Client: The target is a UDP-glycosyltransferase domain-containing protein from Camellia sinensis, with this sequence: MYISFGSFFNLQLQEMEEIVRGLLESNRPFLWVLRVLPDGEKQEDKLSCKEKLEKQGLIVPWCSQVEVLSHPSVGRFVTHCGWNSTLESLVLGIPVLCLPQFTDQPTNAKLLEDEFETGVRAMENDEGIVEGDEIKRCIELVMGDGKIGEEIKKNSKKWKYLAKEAVKEGGSSHKNLRTFVDEIDDGF

The starting minibinder is: SMEETMRKLRAALRRLREARRNGGGMTEEEFIALMKEIMTLEMLLVAMDPRFLELLREFMRRRGHN

Folding the sequences together gives this model.
Amino acid sequence: MYISFGSFFNLQLQEMEEIVRGLLESNRPFLWVLRVLPDGEKQEDKLSCKEKLEKQGLIVPWCSQVEVLSHPSVGRFVTHCGWNSTLESLVLGIPVLCLPQFTDQPTNAKLLEDEFETGVRAMENDEGIVEGDEIKRCIELVMGDGKIGEEIKKNSKKWKYLAKEAVKEGGSSHKNLRTFVDEIDDGF
Amino acid sequence: SMEETMRKLRAALRRLREARRNGGGMTEEEFIALMKEIMTLEMLLVAMDPRFLELLREFMRRRGHN
């Protein structure tokens, strides 16, 4: 299970502790990307259960996300549902647990759960915090052999297959792609 | 084809821009359908050429500072 919340967002300690609780109770192997803070502090050093976490999974300051998600041992992706991470999940056929934070992320999470049917959204409590029990519930839904987990896996394979078929029609110059992206940027 | 996918994405993004400027004359259902269309087209472009993802990442970083 691969866990990343993007490169520019730092979770509050309370939110991280709930994720820790959900991970420990799931008893699933994981790779969690926790960026080193600007002052040089490692975020994992603030966690109350660091030693237990490190027995179950790996915490790293950085990795190549596409290379990790392409690895056969990575079957699930826990994400904030940033635009690029959402697209990567569809192209690579990786079921998602959605923990959206801000901007377009809630919309992307809704699309993954309701329209593409390749993920589940963790629900916030009345204080806007996703609790560890909810994280555990979502992990079990996405990774389990239940009806929801099987449909999510099936749908993720469907979108991966469509992406794989599109590869046969690809091929453009890097300049042509750059011009296209610049044109849509200017149009906004 | 890649050109057709790019053309469709350009048109869909123009529809989104116009809906935002007009103060939301689009229903929630219409908006969700448009966003699904946009994301599907982007997924296909990324699949056709993975370099498109890196260009999108740069584009999203610029917008994330708004």
């Amino acid at each position: 299970m691969y866990i990343s919340f993007g490169s520019f967002f730092n979770l509050q300690l309370q939110e991280m502790e709930e994720i820790v609780r959900g991970l420990l109770e799931s008893n699933r192997p994981f790779l969690w990307v926790l960026r080193v803070l600007p002052d040089g502090e490692k975020q994992e050093d603030k966690l109350s259960c660091k030693e237990k976490l490190e027995k179950q999974g790996l915490i790293v300051p950085w990795c190549s996300q596409v290379e990790v998600l392409s690895h056969p041992s990575v079957g699930r992706f826990v994400t904030h549902c940033g635009w690029n991470s959402t697209l990567e999940s569809l192209v690579l056929g990786i079921p998602v647990l959605c923990l959206p934070q801000f901007t377009d992320q809630p919309t992307n999470a809704k699309l993954l759960e309701d329209e593409f049917e390749t993920g589940v959204r963790a629900m916030e409590n009345d204080e806007g915090i996703v609790e560890g029990d909810e994280i555990k519930r979502c992990i079990e839904l996405v990774m389990g052999d239940g009806k929801i987990g099987e449909e999510i896996k099936k749908n993720s394979k469907k979108w991966k297959y469509l992406a794989k078929e599109a590869v046969k029609e690809g091929g453009s110059s890097h300049k042509n792609l750059r011009t296209f992206v610049d044109e849509i940027d200017d149009g906004f | 084809s890649m050109e057709e996918t790019m053309r469709k994405l350009r048109a869909a993004l123009r529809r989104l821009r116009e809906a935002r400027r007009n103060g939301g004359g689009m229903t929630e259902e219409e908006f969700i359908a448009l966003m699904k269309e946009i994301m599907t087209l982007e997924m296909l472009l990324v699949a056709m050429d993975p370099r498109f993802l890196e260009l999108l990442r740069e584009f999203m970083r610029r917008r994330g500072h708004n």

How does it sit?

Consultant: Every structure and outcome here is computed, and none is measured. The binder's first helix lies against the target's F180, I184 and F188. Its second runs across target W83, L87, L90, L111 and W159, and its third reaches target N84, E88 and the stretch from S172 to F188.

Client: The binder's H65, in the tail, has no steady target contact. How would H65F change the interaction?

Consultant: It likely wouldn't change it. The phenylalanine rests on the target's T103 without predicted benefit, so the starting design stays.

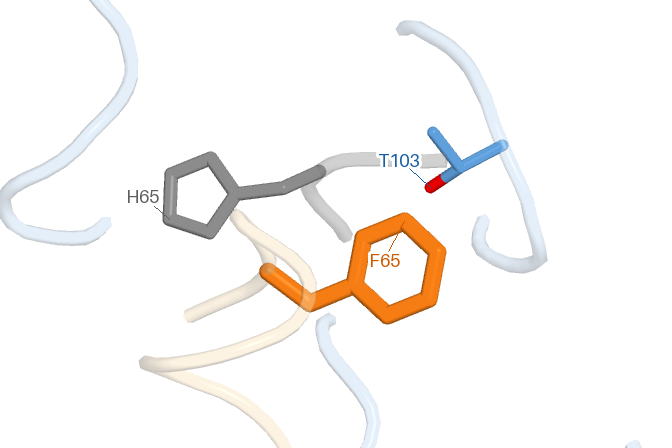
H65F near target T103, with the old binder laid onto the new pose, the old side chain gray, the new one orange and target residues blue. In every panel, a dashed line is a polar contact in that particular model; some don't hold up in repeat predictions, and the text doesn't count them.

Client: The binder's E42 hydrogen-bonds to target W83 and touches L87, while its D49 touches target L177. Do E42F and D49W together improve binding?

Consultant: No, predicted binding is far worse, and the variant has no reliable placement. Losing the hydrogen bond or adding two bulky rings could be responsible.

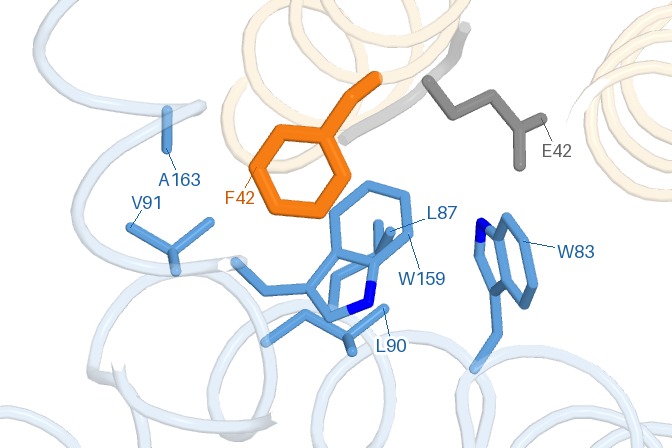
E42F with target W83, L87, L90, V91, W159 and A163.

Client: The binder's L13 sits against target I184 and F188. After L13F, with D49S at the L177 contact, how well does it bind?

Consultant: Probably about as well as before, so neither is kept. F13 retains I184, and S49 only grazes L177. A larger hydrophobe at 13 and a smaller residue at 49 seem tolerated together.

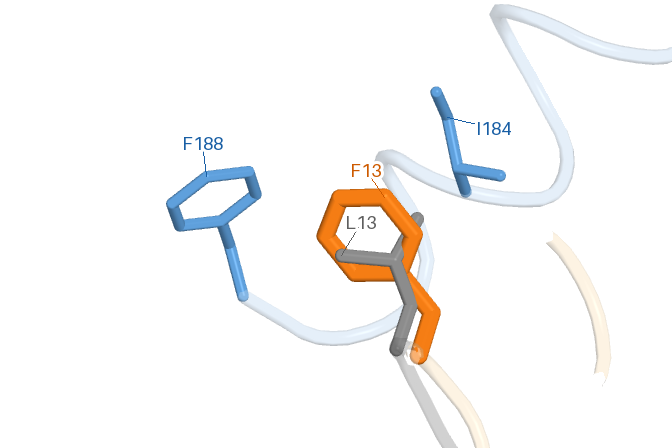
L13F with target I184 and F188.

Client: The binder's R62 forms a salt bridge with target D185. Would R62A be a step backward?

Consultant: No, in the prediction it's more like standing still, and it isn't kept. Alanine loses the contact, but the binder's R63 pairs with D185, perhaps compensating.

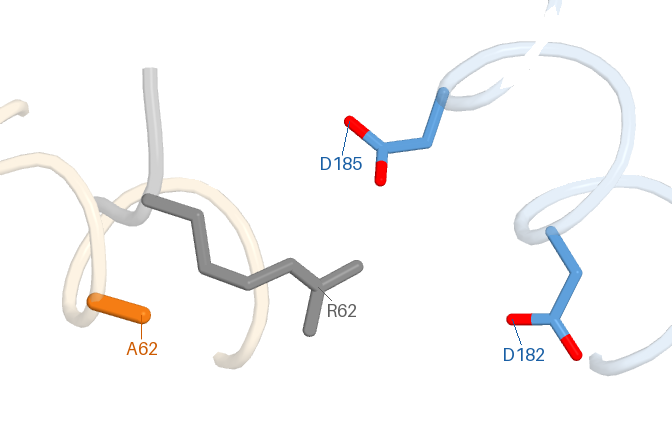
R62A with target D182 and D185.

Client: Are L13E and E42L, at the contacts with target I184 and F188 and with W83 and L87, likely to make the binder stickier?

Consultant: No, likely less sticky, and the pose becomes uncertain. The pair puts a charge on a hydrophobic patch and removes a hydrogen-bonding group; either could hurt.

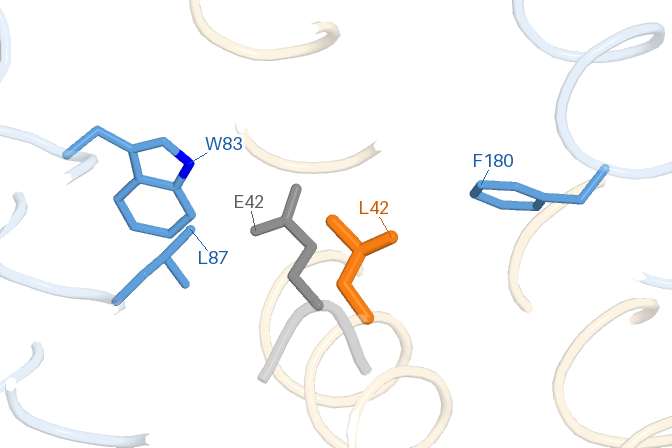
E42L with target W83, L87 and F180.

Client: The binder's I32 leans on target K110 and E115. Does I32V sacrifice binding strength?

Consultant: No, predicted strength is preserved. Valine touches only E115, suggesting the extra carbon matters little. The starting design remains the best design so far.

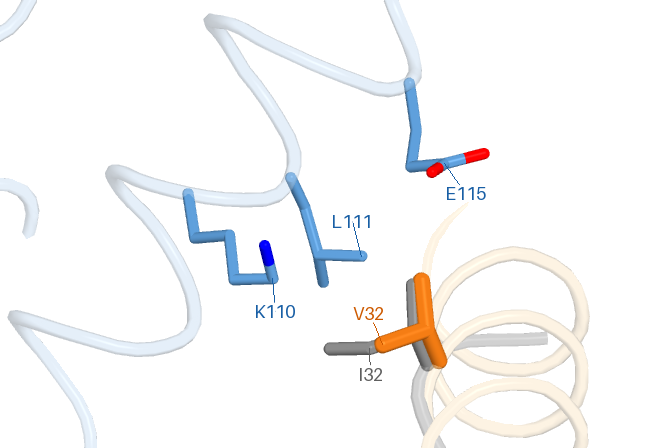
I32V with target K110, L111 and E115.

Client: Neither F31 nor N66 of the binder steadily touches the target. How would F31Y with N66S change the interaction?

Consultant: It's predicted to strengthen it, and both carry forward. Neither new residue makes steady contact. Binder L55 and L56 pick up target H174 and W83, but they also do so with I32V, so contacts don't explain the gain.

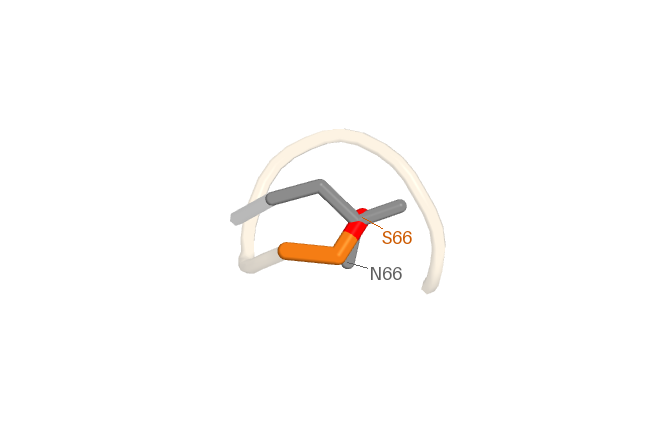
N66S, with no target residue close enough to draw.

Client: In this design, the binder's H65 still lacks a steady partner. Does H65F improve binding here?

Consultant: Yes, predicted binding improves, and it's kept. The ring now lies against target W83 and D104 instead of T103. Aromatic packing on tryptophan plausibly helps, and the earlier neutral result suggests the benefit depends on how the tail sits.

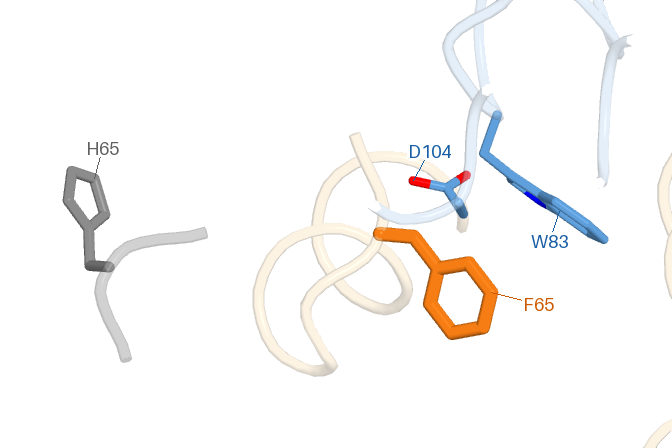
H65F with target W83 and D104, the old binder laid onto the new pose.

Client: The binder's L13 now touches target F188, and its F52 touches L177 and F180. After L13Q and F52K, how well does it bind?

Consultant: Probably far less well, with no dependable pose. Both put polar groups against hydrophobic surface, a likely cause, though their effects can't be separated.

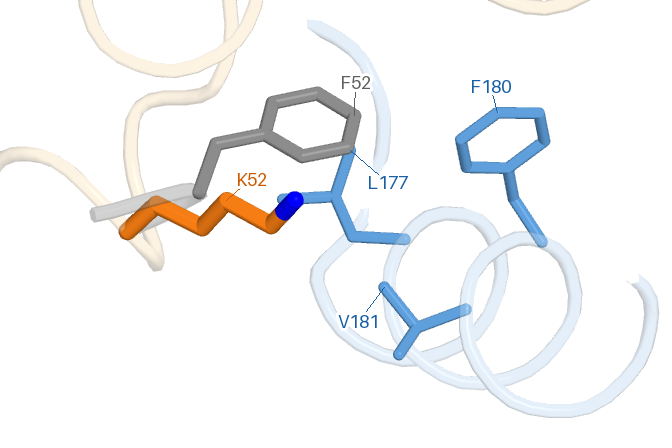
F52K with target L177, F180 and V181, the variant laid onto the earlier design's pose.

Client: The binder's R63 has a salt bridge and a backbone hydrogen bond with target D185, and touches F188. Would R63Q be a step backward?

Consultant: No, it's a predicted step forward and joins the best design so far. Glutamine keeps only F188, while binder M35 and L53 gain target L111 and L87. With binder R62 already pairing with D185, a second arginine may be unnecessary, though the reason for the gain is unclear.

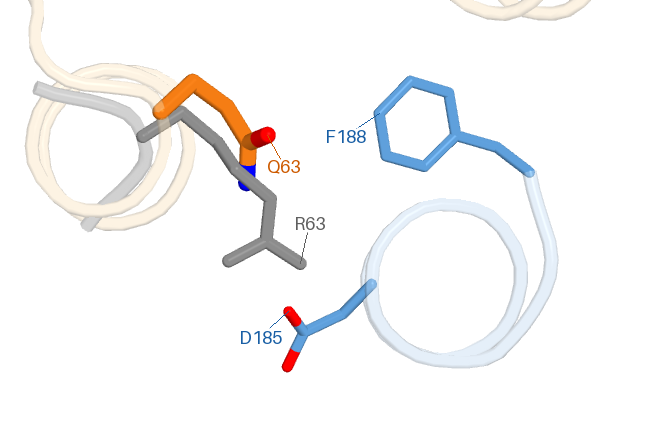
R63Q with target D185 and F188.

Client: The binder's L53 touches target L87 and E88, and its R62 bridges to D185. Are L53G and R62H likely to make it stickier?

Consultant: No, likely unchanged, and they aren't kept. Both positions lose steady contact, so those interactions appear dispensable here.

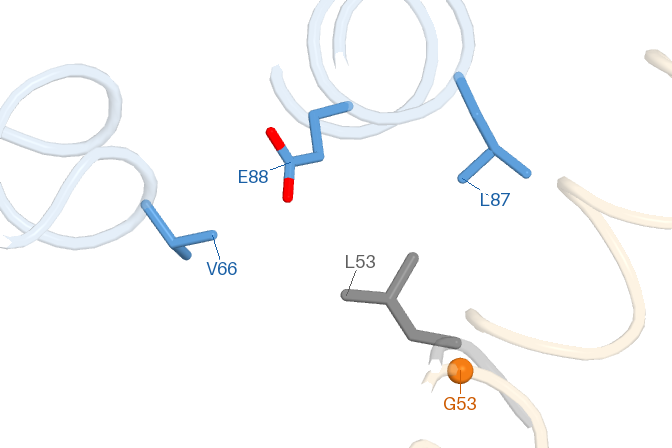
L53G with the target's V66, L87 and E88.

Client: The binder's R51 hydrogen-bonds to target H174 and lies against it and L177. Does R51F sacrifice binding strength?

Consultant: Yes, predicted strength drops, so arginine stays. Phenylalanine touches both residues but can't donate the hydrogen bond, suggesting that packing alone isn't enough here.

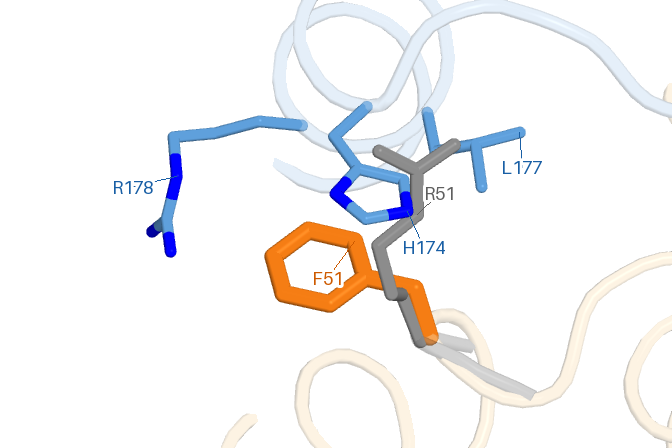
R51F with target H174, L177 and R178.

Client: The binder's M43 contacts target L90, V91 and W159, and its L53 contacts L87 and E88. How would M43A with L53Y change the interaction?

Consultant: It should strengthen it by prediction, and both are kept. Y53 lies against target N84, L87 and E88 and hydrogen-bonds to E88. A43 only brushes the target, while binder T40 reaches W159. The hydroxyl may anchor the third helix, or the alanine may let the second settle; neither mutation is tested alone.

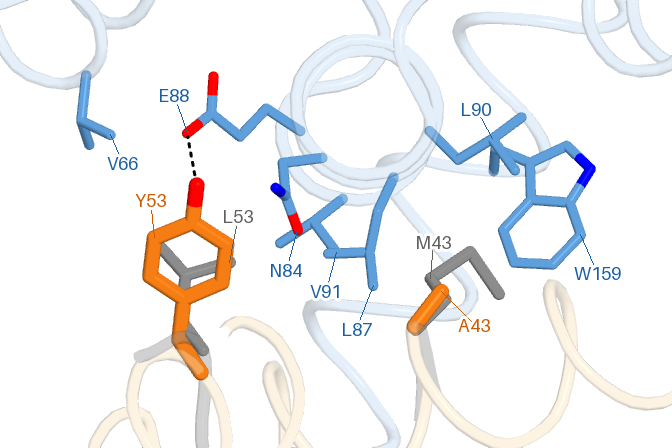
L53Y and M43A with the target's V66, N84, L87, E88, L90, V91 and W159.

Client: The binder's M60 rests on target W83. Does M60L improve binding?

Consultant: No, it makes predicted binding worse, and methionine stays. Leucine hardly reaches W83, and binder E42 loses its packing there too. Methionine's longer, flexible chain probably fits the ring better.

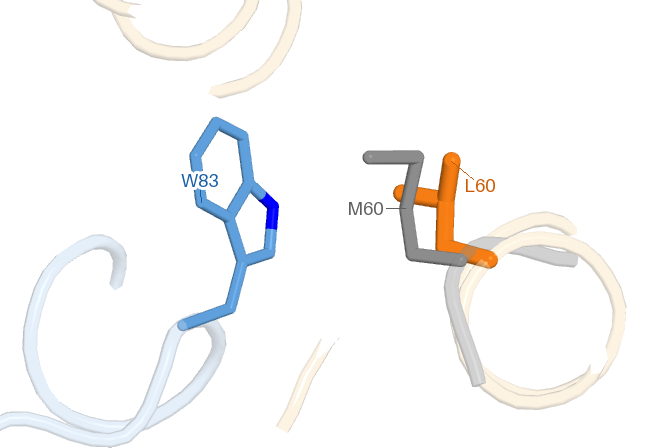
M60L with target W83.

Client: The binder's I32 still touches target K110 and E115. After I32V in this design, how well does it bind?

Consultant: Probably about as well as before. Valine keeps both contacts, so either branched residue seems adequate, and isoleucine stays.

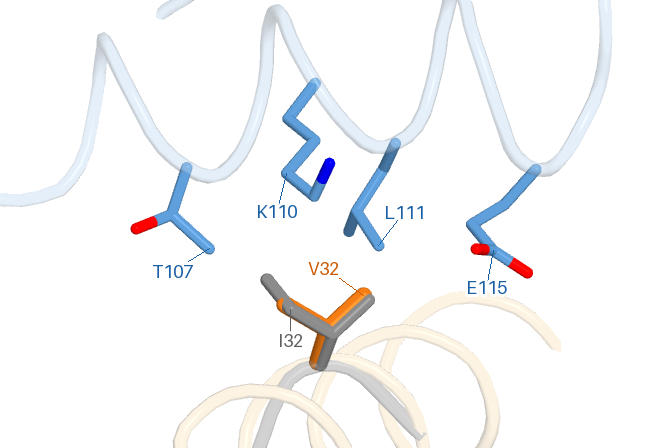
I32V with target T107, K110, L111 and E115.

Client: Which design is best overall?

Consultant: The one carrying F31Y, M43A, L53Y, R63Q, H65F and N66S. Its modelled interface is confident, and it's predicted to bind far better than the start: SMEETMRKLRAALRRLREARRNGGGMTEEEYIALMKEIMTLEALLVAMDPRFYELLREFMRRQGFS

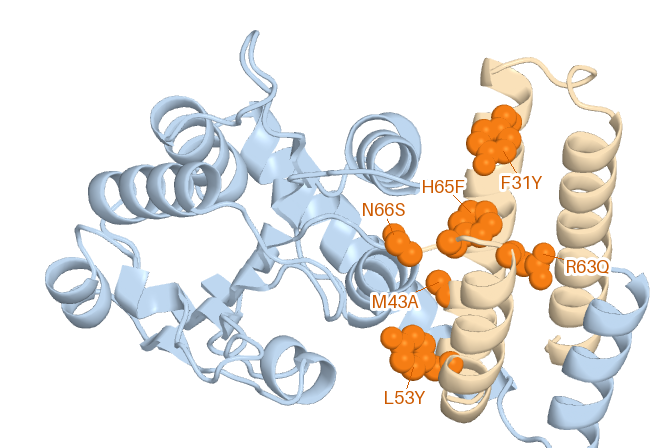
The final complex, with the target pale blue, the binder pale orange and side chains differing from the start as orange spheres.

Client: What does this target want from a binder?

Consultant: The predictions favor covering two hydrophobic areas. Target W83 takes methionine at binder position 60 and, with a suitably placed tail, phenylalanine at 65. The target's L177-to-F188 face appears to want hydrophobes at binder 13 and 52.

They also favor hydrogen-bonding side chains: binder E42 to target W83, R51 to S172 or H174, and Y53, alongside a small residue at 43, to E88. Binder 32 and 62 are tolerant, and glutamine beats arginine at 63.

Avoid leucine at 60 and phenylalanine at 51. Polar residues at 13 or 52 and hydrophobes at 42 also look risky, though that evidence comes only from paired mutations.